Substitutions in a nanobody against a Neisseria HEPN domain-containing protein

The starting design is a 119-residue nanobody that sits against a helix and the following loop of a HEPN domain-containing protein from Neisseria. Every structure and binding outcome here is computed, not measured.

Target sequence: MIDPKDFVDSAKTMIGENEIGNRNAVSRMYYGVYHTGLQFAFNCLGFTYTSGYSMHKQLIDFFKQQNRRDLKVIGRQMEKLRNARNEADYTLETYVSPEDAKLDLRMAFQTISQIQQLQERP

Starting nanobody: QGQLVESGGGLVQPGGSLRLSCADAGSGIGKDVVAWYRQAPGKERELVANILKNDNTYYADFVKGRFTISRDNAKSTLYLQMNSLKPEDTAMYYCARSRLRGDFLTTYWGQGTRVTVSA

Modelled complex:
């Protein structure tokens, strides 16, 4: 059994080996953030989803539409990380640098930390 | 895990009260997101109230303070206290328990208990 954050911790070790390592890191860190956000939104904020479009998009939109700035910030960070994951997984012609992967990693840890603070006492 | 049994429905006059109960032999009431839904004839099922895992509660706008959701974790039982009942509250009332495994959401439903509000 693992925690979603374990994906981000593992991703940290992949950056800098080669481009495929950078790409895999970006993909794994996003899923760590995604599952962290999903568990929080469902358990604490009443998120549920409907058929008809991507659960990733529904979750991100749910955060961005909240009437709280801290939740909107999380939503925008998740959206940026999802876009980076999409590039890393599907855009084979571009270069995914270790520098960009490290910036994404910092945002991934920041996003998880922000969620953990919200799960603790306000 | 999915043996939800509602009780407490019946016929009541406008302005009356009912207390619905939902027992879960599987002990999930205290651990999952739990809710009451209702479905009037010819309408879609709608959320009445829920209790989240952090114990926050939500009530639909039509409740307007008339209903109270609660749970007793030791008895694995969910309750809905309904006061000031109106004819519009006539519906089949369902207990639900929801669980998230990874990103897969599963909802377990009871068979429902009928509430009829009529003079």
């Amino acid at each position: 059994m693992i925690d979603p954050k374990d994906f981000v911790d593992s991703a940290k070790t992949m950056i800098g080996e080669n481009e495929i390592g950078n790409r895999n890191a970006v993909s794994r860190m996003y899923y760590g953030v995604y599952h962290t956000g999903l568990q929080f939104a469902f358990n604490c904020l009443g998120f549920t989803y409907t058929s008809g479009y991507s659960m990733h998009k529904q979750l991100i939109d749910f955060f961005k539409q909240q009437n709280r700035r801290d939740l909107k910030v999380i939503g925008r960070q998740m959206e940026k990380l999802r876009n980076a994951r999409n590039e890393a997984d599907y855009t084979l012609e571009t270069y995914v640098s270790p520098e960009d992967a490290k910036l994404d990693l910092r945002m991934a840890f920041q996003t998880i930390s922000q969620i953990q603070q919200l799960q603790e006492r306000p | 895990q999915g043996q939800l049994v509602e009780s407490g429905g019946g016929l009541v006059q406008p302005g009356g009260s009912l207390r619905l109960s939902c027992a879960d032999a599987g002990s999930g009431i205290g651990k999952d997101v739990v809710a009451w839904y209702r479905q009037a004839p010819g309408k879609e099922r709608e959320l009445v109230a829920n209790i989240l895992k952090n114990d926050n509660t939500y009530y639909a706008d039509f409740v307007k303070g008339r209903f109270t959701i609660s749970r007793d974790n030791a008895k694995s039982t969910l309750y809905l206290q309904m006061n000031s009942l109106k004819p519009e509250d006539t519906a089949m009332y369902y207990c639900a328990r929801s669980r998230l495994r990874g990103d897969f959401l599963t909802t377990y439903w009871g068979q429902g208990t009928r509430v009829t509000v009529s003079a």

Numbering runs sequentially along each chain, not by an antibody scheme. The binder's V33 (CDR1) and S98, L100 and L105 (CDR3) gather around target F42. In CDR2, L52, K53 and N54 meet the target from N43 to G46, while CDR3's D103 hydrogen-bonds to target Y34. Each mutant is built from and compared with the baseline, the best design so far.

1. Is V33→I a gain-of-affinity substitution? No, predicted affinity falls sharply. Valine rests against target F42, whereas the mutant cannot be placed reliably. Isoleucine adds just one carbon, so this spot may be sensitive to shape.

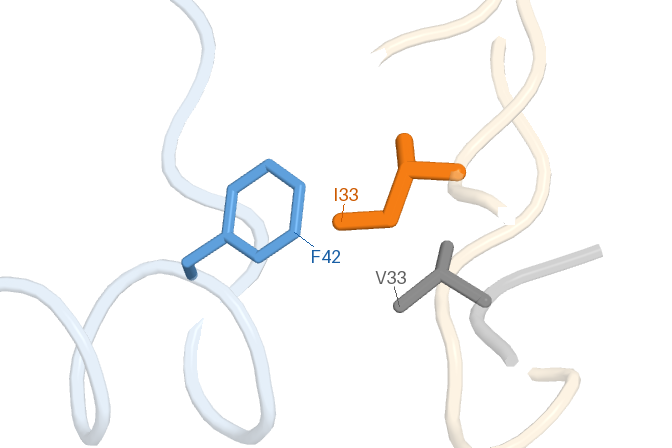
Binder V33→I beside target F42, with the old side chain gray, the new one orange and the target blue. In every panel, a dashed line is a polar contact in that particular model; the text follows the consensus of the predictions, so the two can differ.

2. If we swap in N50→R, does the binder hold the target any differently? Not really; the predicted hold is about the same. This CDR2 asparagine makes no consistent contact, and arginine only grazes target T48, so N50 stays.

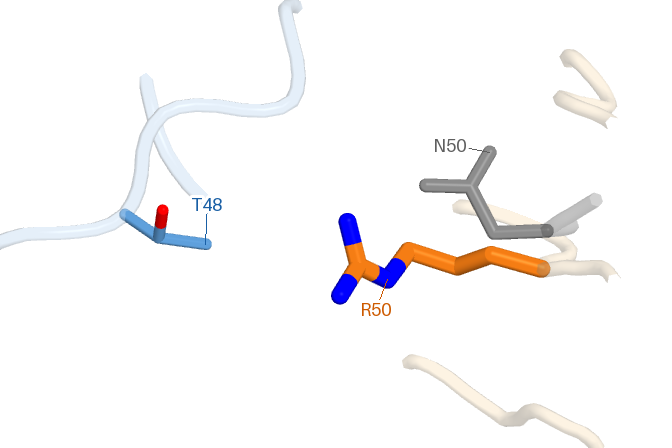
Binder N50→R with target T48.

3. Is R99→L/L105→I better, worse or the same as the baseline? Better, by prediction, and it becomes the baseline. Either residue at 99 only brushes target F42. I105 keeps leucine's contacts with target F42 and Y49, adding contact with T48 and a backbone hydrogen bond to Y49. That suggests a closer fit to the loop, although neither substitution is tested alone.

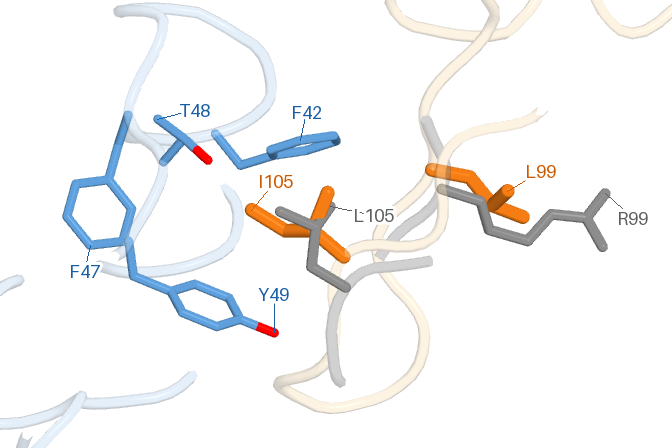
Binder R99→L/L105→I with target F42, F47, T48 and Y49.

4. Does V33→L/D103→F gain affinity? No, predicted affinity is essentially unchanged, and neither is kept. L33 reaches target G46 and T48 as well as F42, while F103 trades target Y34 and M55 for P4, F7 and H35. The binder shifts: its Y37 hydrogen-bonds to target T48 and its I105 meets L38 and F47, but its K53 and N54 leave N43 and C44. Gains and losses may cancel.

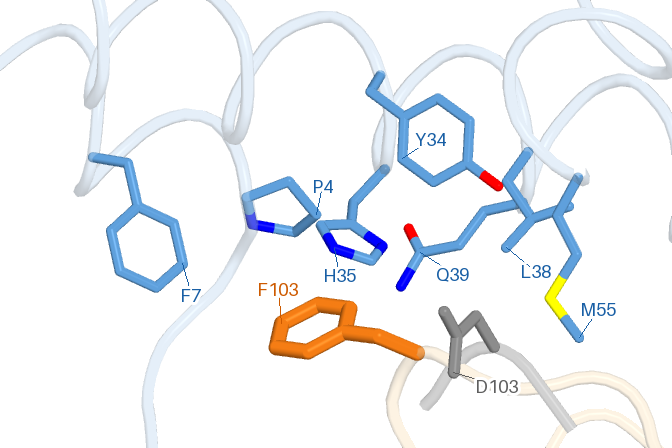
Binder D103→F with target residues including P4, F7, Y34, H35 and M55.

5. With K53→R, does the binder hold on any differently? No, the modelled hold is much as before, so K53 stays. Both residues lie against target N43 and form a backbone-to-backbone hydrogen bond with it. Arginine adds another hydrogen bond to N43, without evident benefit.

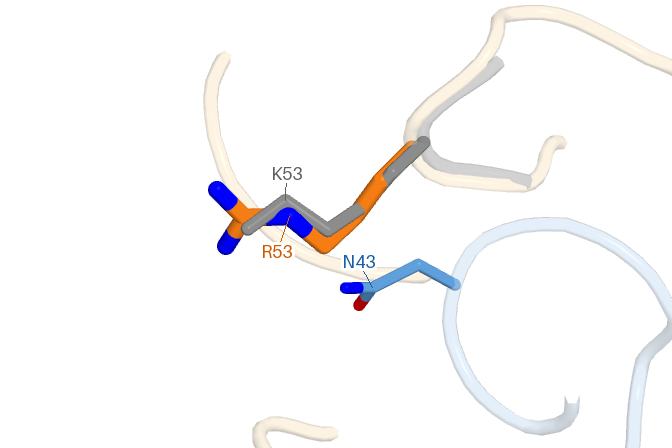
Binder K53→R with target N43.

6. Is G28→L better, worse or the same for binding? About the same in the prediction, and it is not kept. Neither glycine nor leucine at this CDR1 position engages the target consistently.

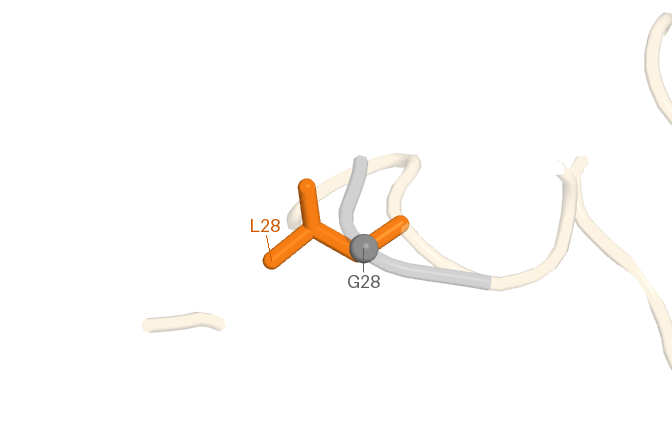
Binder G28→L, with no target residue close enough to draw.

7. Is L52→H a gain-of-affinity substitution? No, it greatly reduces predicted affinity. Leucine covers target C44, L45 and G46, where the helix ends; with histidine, no dependable binding arrangement emerges. A flat, polar ring probably suits this patch poorly.

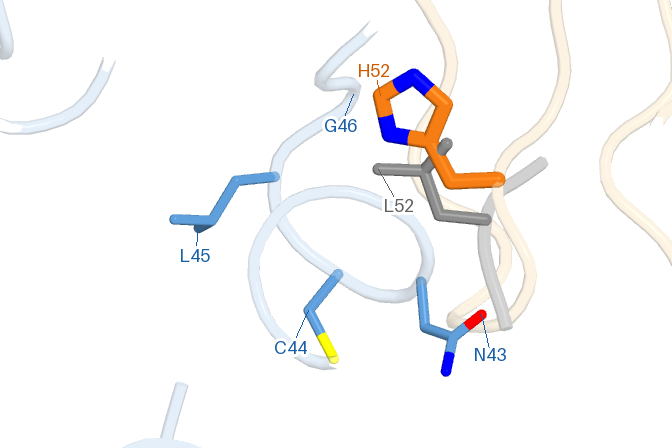
Binder L52→H with target N43, C44, L45 and G46.

8. If we swap in K53→W, does the hold change? Yes, the binder is predicted to lose hold. Tryptophan preserves both the backbone hydrogen bond and the packing with target N43, so the contacts do not explain the loss.

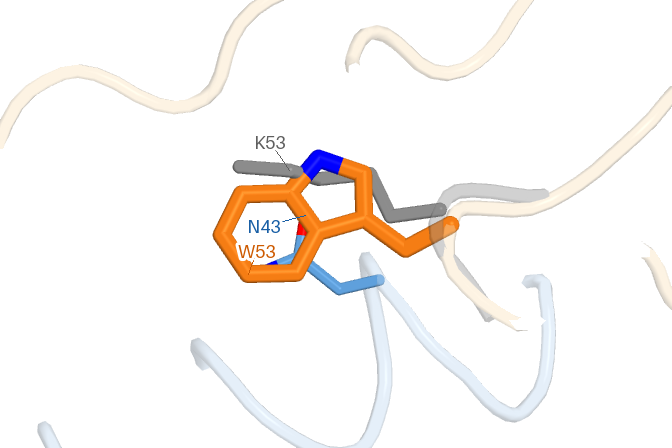
Binder K53→W with target N43.

9. Is N56→H/G102→T better, worse or the same as the baseline? Worse, as computed. Position 56 in CDR2 exchanges a faint contact with target C44 for one with P122. In CDR3, G102 skims target H35 and L38, whereas T102 makes a backbone hydrogen bond to H35. Neighboring D103 stops resting against target Y34, perhaps because the loop needs glycine's flexibility, but neither substitution can be singled out.

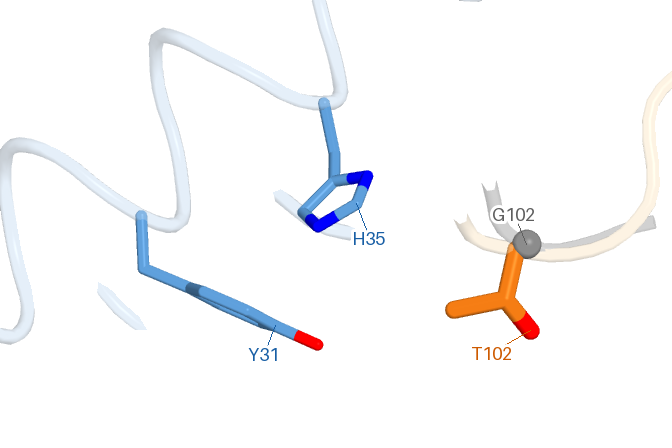
Binder G102→T with target Y31 and H35.

10. Does L52→N raise affinity? No, predicted affinity drops steeply, and the complex no longer models reliably. Asparagine is near leucine in size but polar. Together with the histidine mutant, this suggests that target C44, L45 and G46 favor a nonpolar partner.

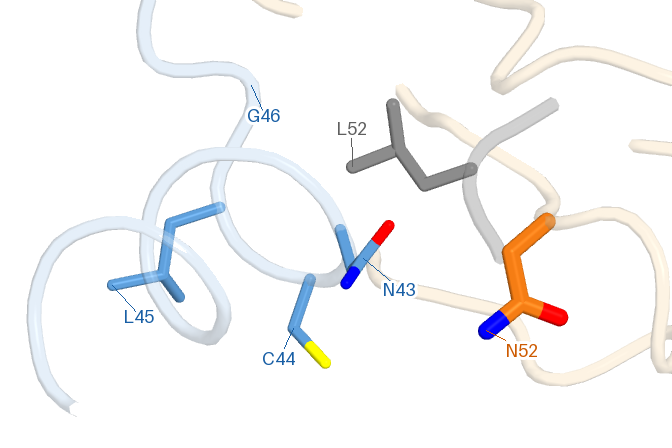
Binder L52→N with target N43, C44, L45 and G46.

11. With N54→V/D103→W, does the binder hold on differently? Yes, its predicted hold is far weaker. Valine keeps the contact with target C44. W103 gives up target M55 and Y34, hydrogen bond included, for F7, Y31 and H35. The bulky ring may fit poorly, but the valine could also be responsible.

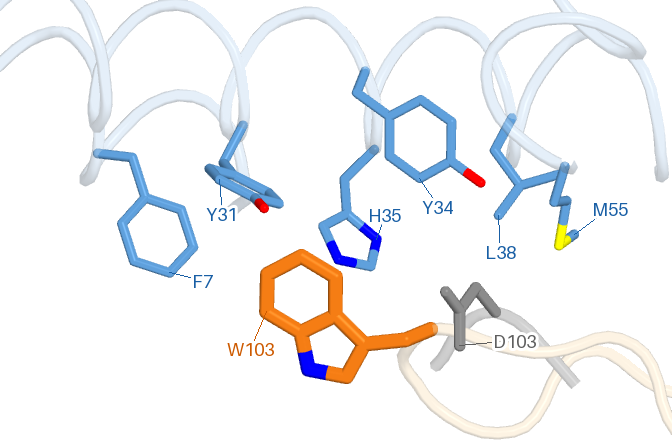
Binder D103→W with target F7, Y31, Y34, H35, L38 and M55.

12. Is K53→Q/I105→F better, worse or the same? Far worse, by prediction. In the baseline, K53 meets target N43 and I105 fits among F42, T48 and Y49; the mutant has no trustworthy placement. Phenylalanine may crowd that space, though its effect cannot be separated from glutamine's.

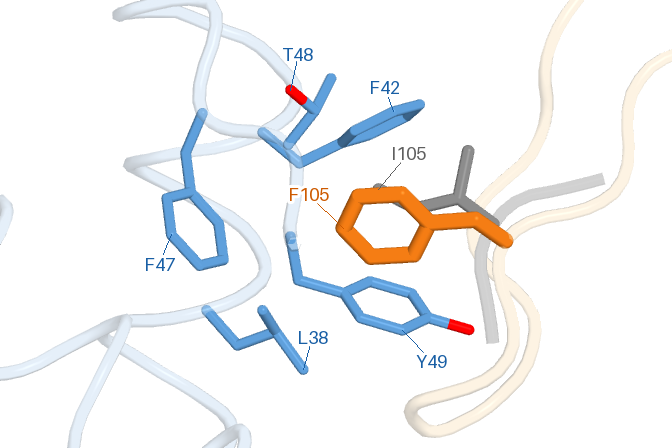
Binder I105→F with target L38, F42, F47, T48 and Y49.

13. Is V33→I/S98→F a gain-of-affinity pair? No, computed affinity is much lower, and the binder's position becomes uncertain. Both original residues touch target F42, and both replacements are larger. Since V33→I causes a large loss alone, this says little about F98.

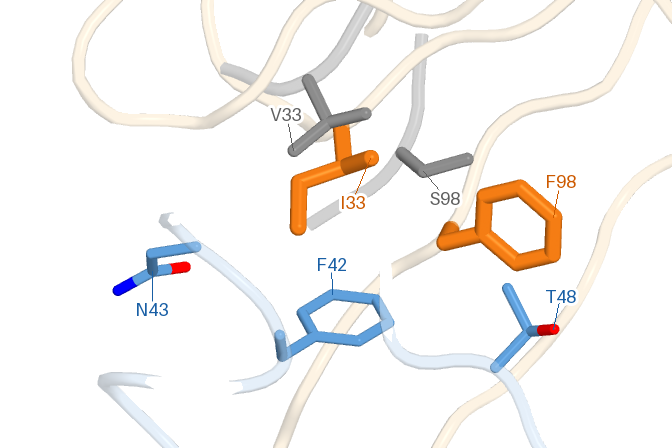
Binder V33→I/S98→F with target F42, N43 and T48.

14. If we swap in L100→I, does the hold change? Yes, the modelled hold weakens. Both isomers contact target L38, Q39 and F42. Elsewhere, binder D103 moves its hydrogen bond from target Y34 to H35, binder N54 gains a backbone hydrogen bond with N43, and binder I105 reaches F47. These changes give no clear cause; branching nearer the backbone may fit the helix less well.

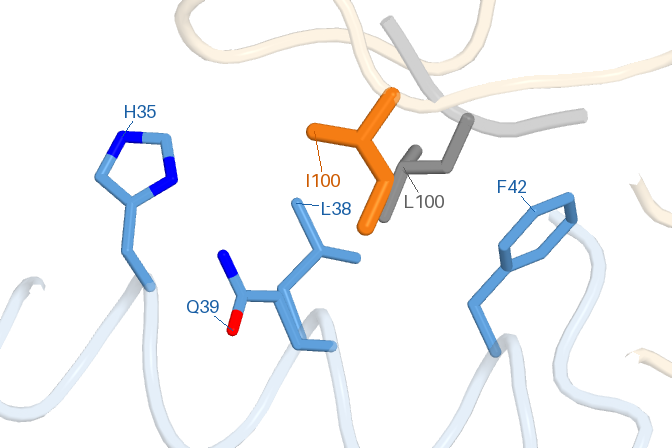
Binder L100→I with target H35, L38, Q39 and F42.

15. Is F104→V better, worse or the same as the baseline? Better in the prediction, so it is carried forward. Both side chains at this CDR3 position only skim target Y49, and binder D103 loses its hydrogen bond to target Y34. The contacts leave the gain unexplained.

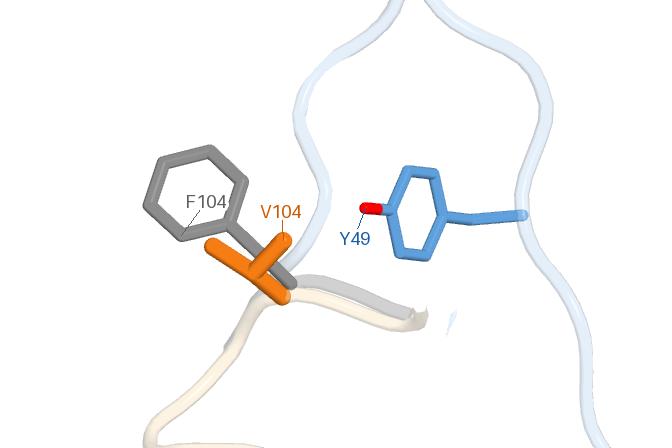
Binder F104→V with target Y49.

16. Is L100→Y a gain-of-affinity substitution? No, predicted affinity falls a long way. Leucine nestles against target L38, Q39 and F42, while tyrosine yields no convincing complex. Its long, rigid ring is probably too large for this site.

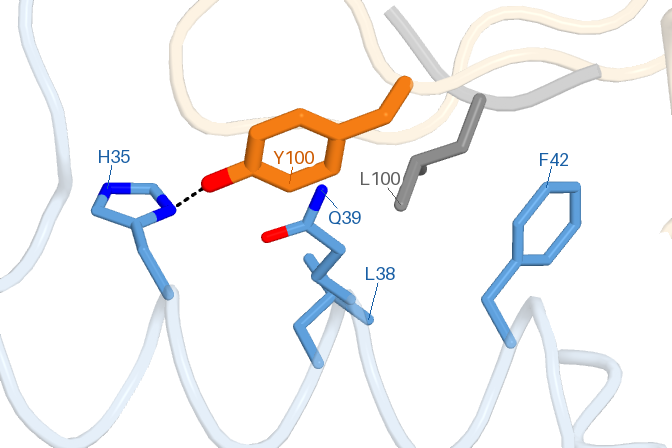
Binder L100→Y with target H35, L38, Q39 and F42.

17. If we put N50→R into the present baseline, does the hold differ? Not really; the predicted hold is similar, and N50 stays. Asparagine has no stable contact, and arginine merely brushes target G46. Binder D103 regains its hydrogen bond to target Y34, which suggests that this bond matters little by itself.

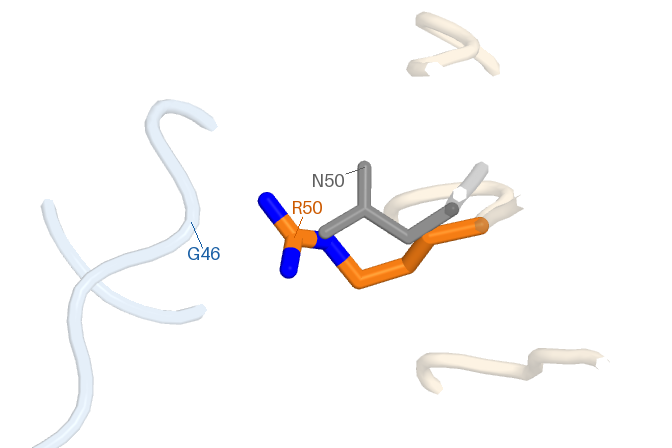
Binder N50→R with target G46.

18. Is Y58→Q better, worse or the same for binding? Better, as modelled, and it is kept. The CDR2 tyrosine has no lasting contact, whereas glutamine hydrogen-bonds to the backbone of target L45, plausibly securing the patch that binder L52 covers. The bond from binder D103 to target Y34 also returns.

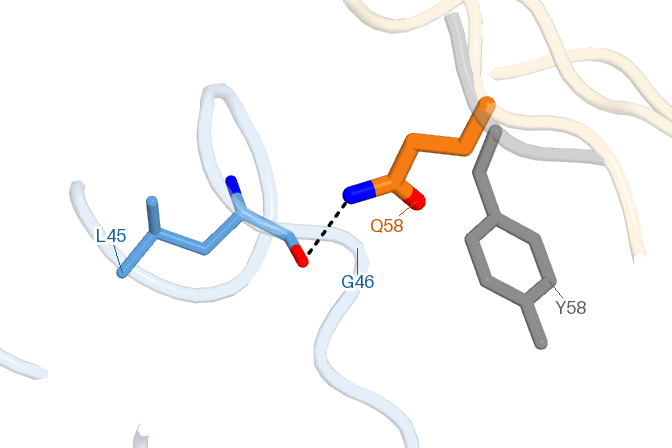
Binder Y58→Q with target L45 and G46.

The best design overall carries Y58→Q/R99→L/F104→V/L105→I. It is predicted to bind far better than the start, with a confidently modelled interface.

Final nanobody: QGQLVESGGGLVQPGGSLRLSCADAGSGIGKDVVAWYRQAPGKERELVANILKNDNTQYADFVKGRFTISRDNAKSTLYLQMNSLKPEDTAMYYCARSLLRGDVITTYWGQGTRVTVSA

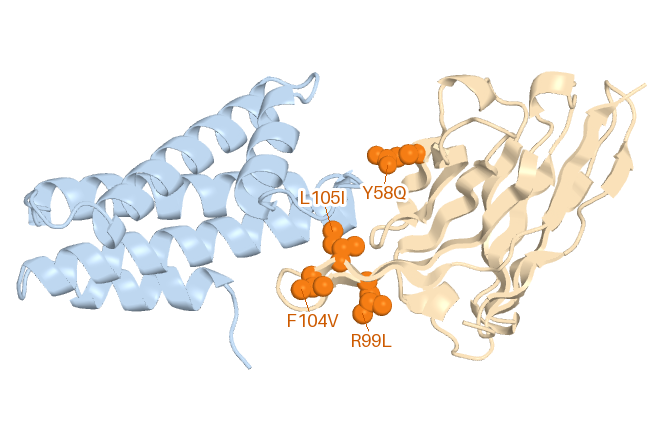
The whole final complex, with the target pale blue, the binder pale orange and side chains that differ from the start as orange spheres.

The predictions favor a close, mostly aliphatic fit around target F42, supplied by binder V33, S98, L100 and I105, with I105 also reaching target F47 and Y49. At the end of the helix they favor nonpolar leucine at binder position 52, lysine or arginine at 53 with its backbone bonded to target N43, and glutamine at 58 bonded to the backbone of target L45. Valine is preferred to phenylalanine at 104, while the substitutions at 28 and 50 make little difference.

They disfavor polar residues at binder position 52, tryptophan at 53, isoleucine at 33 or 100, and tyrosine at 100. Aromatic residues at 98 and 105 and tryptophan at 103 are suspect, but appear only in pairs. Around target F42, a side chain seems to need a matching shape, since being hydrophobic is not enough.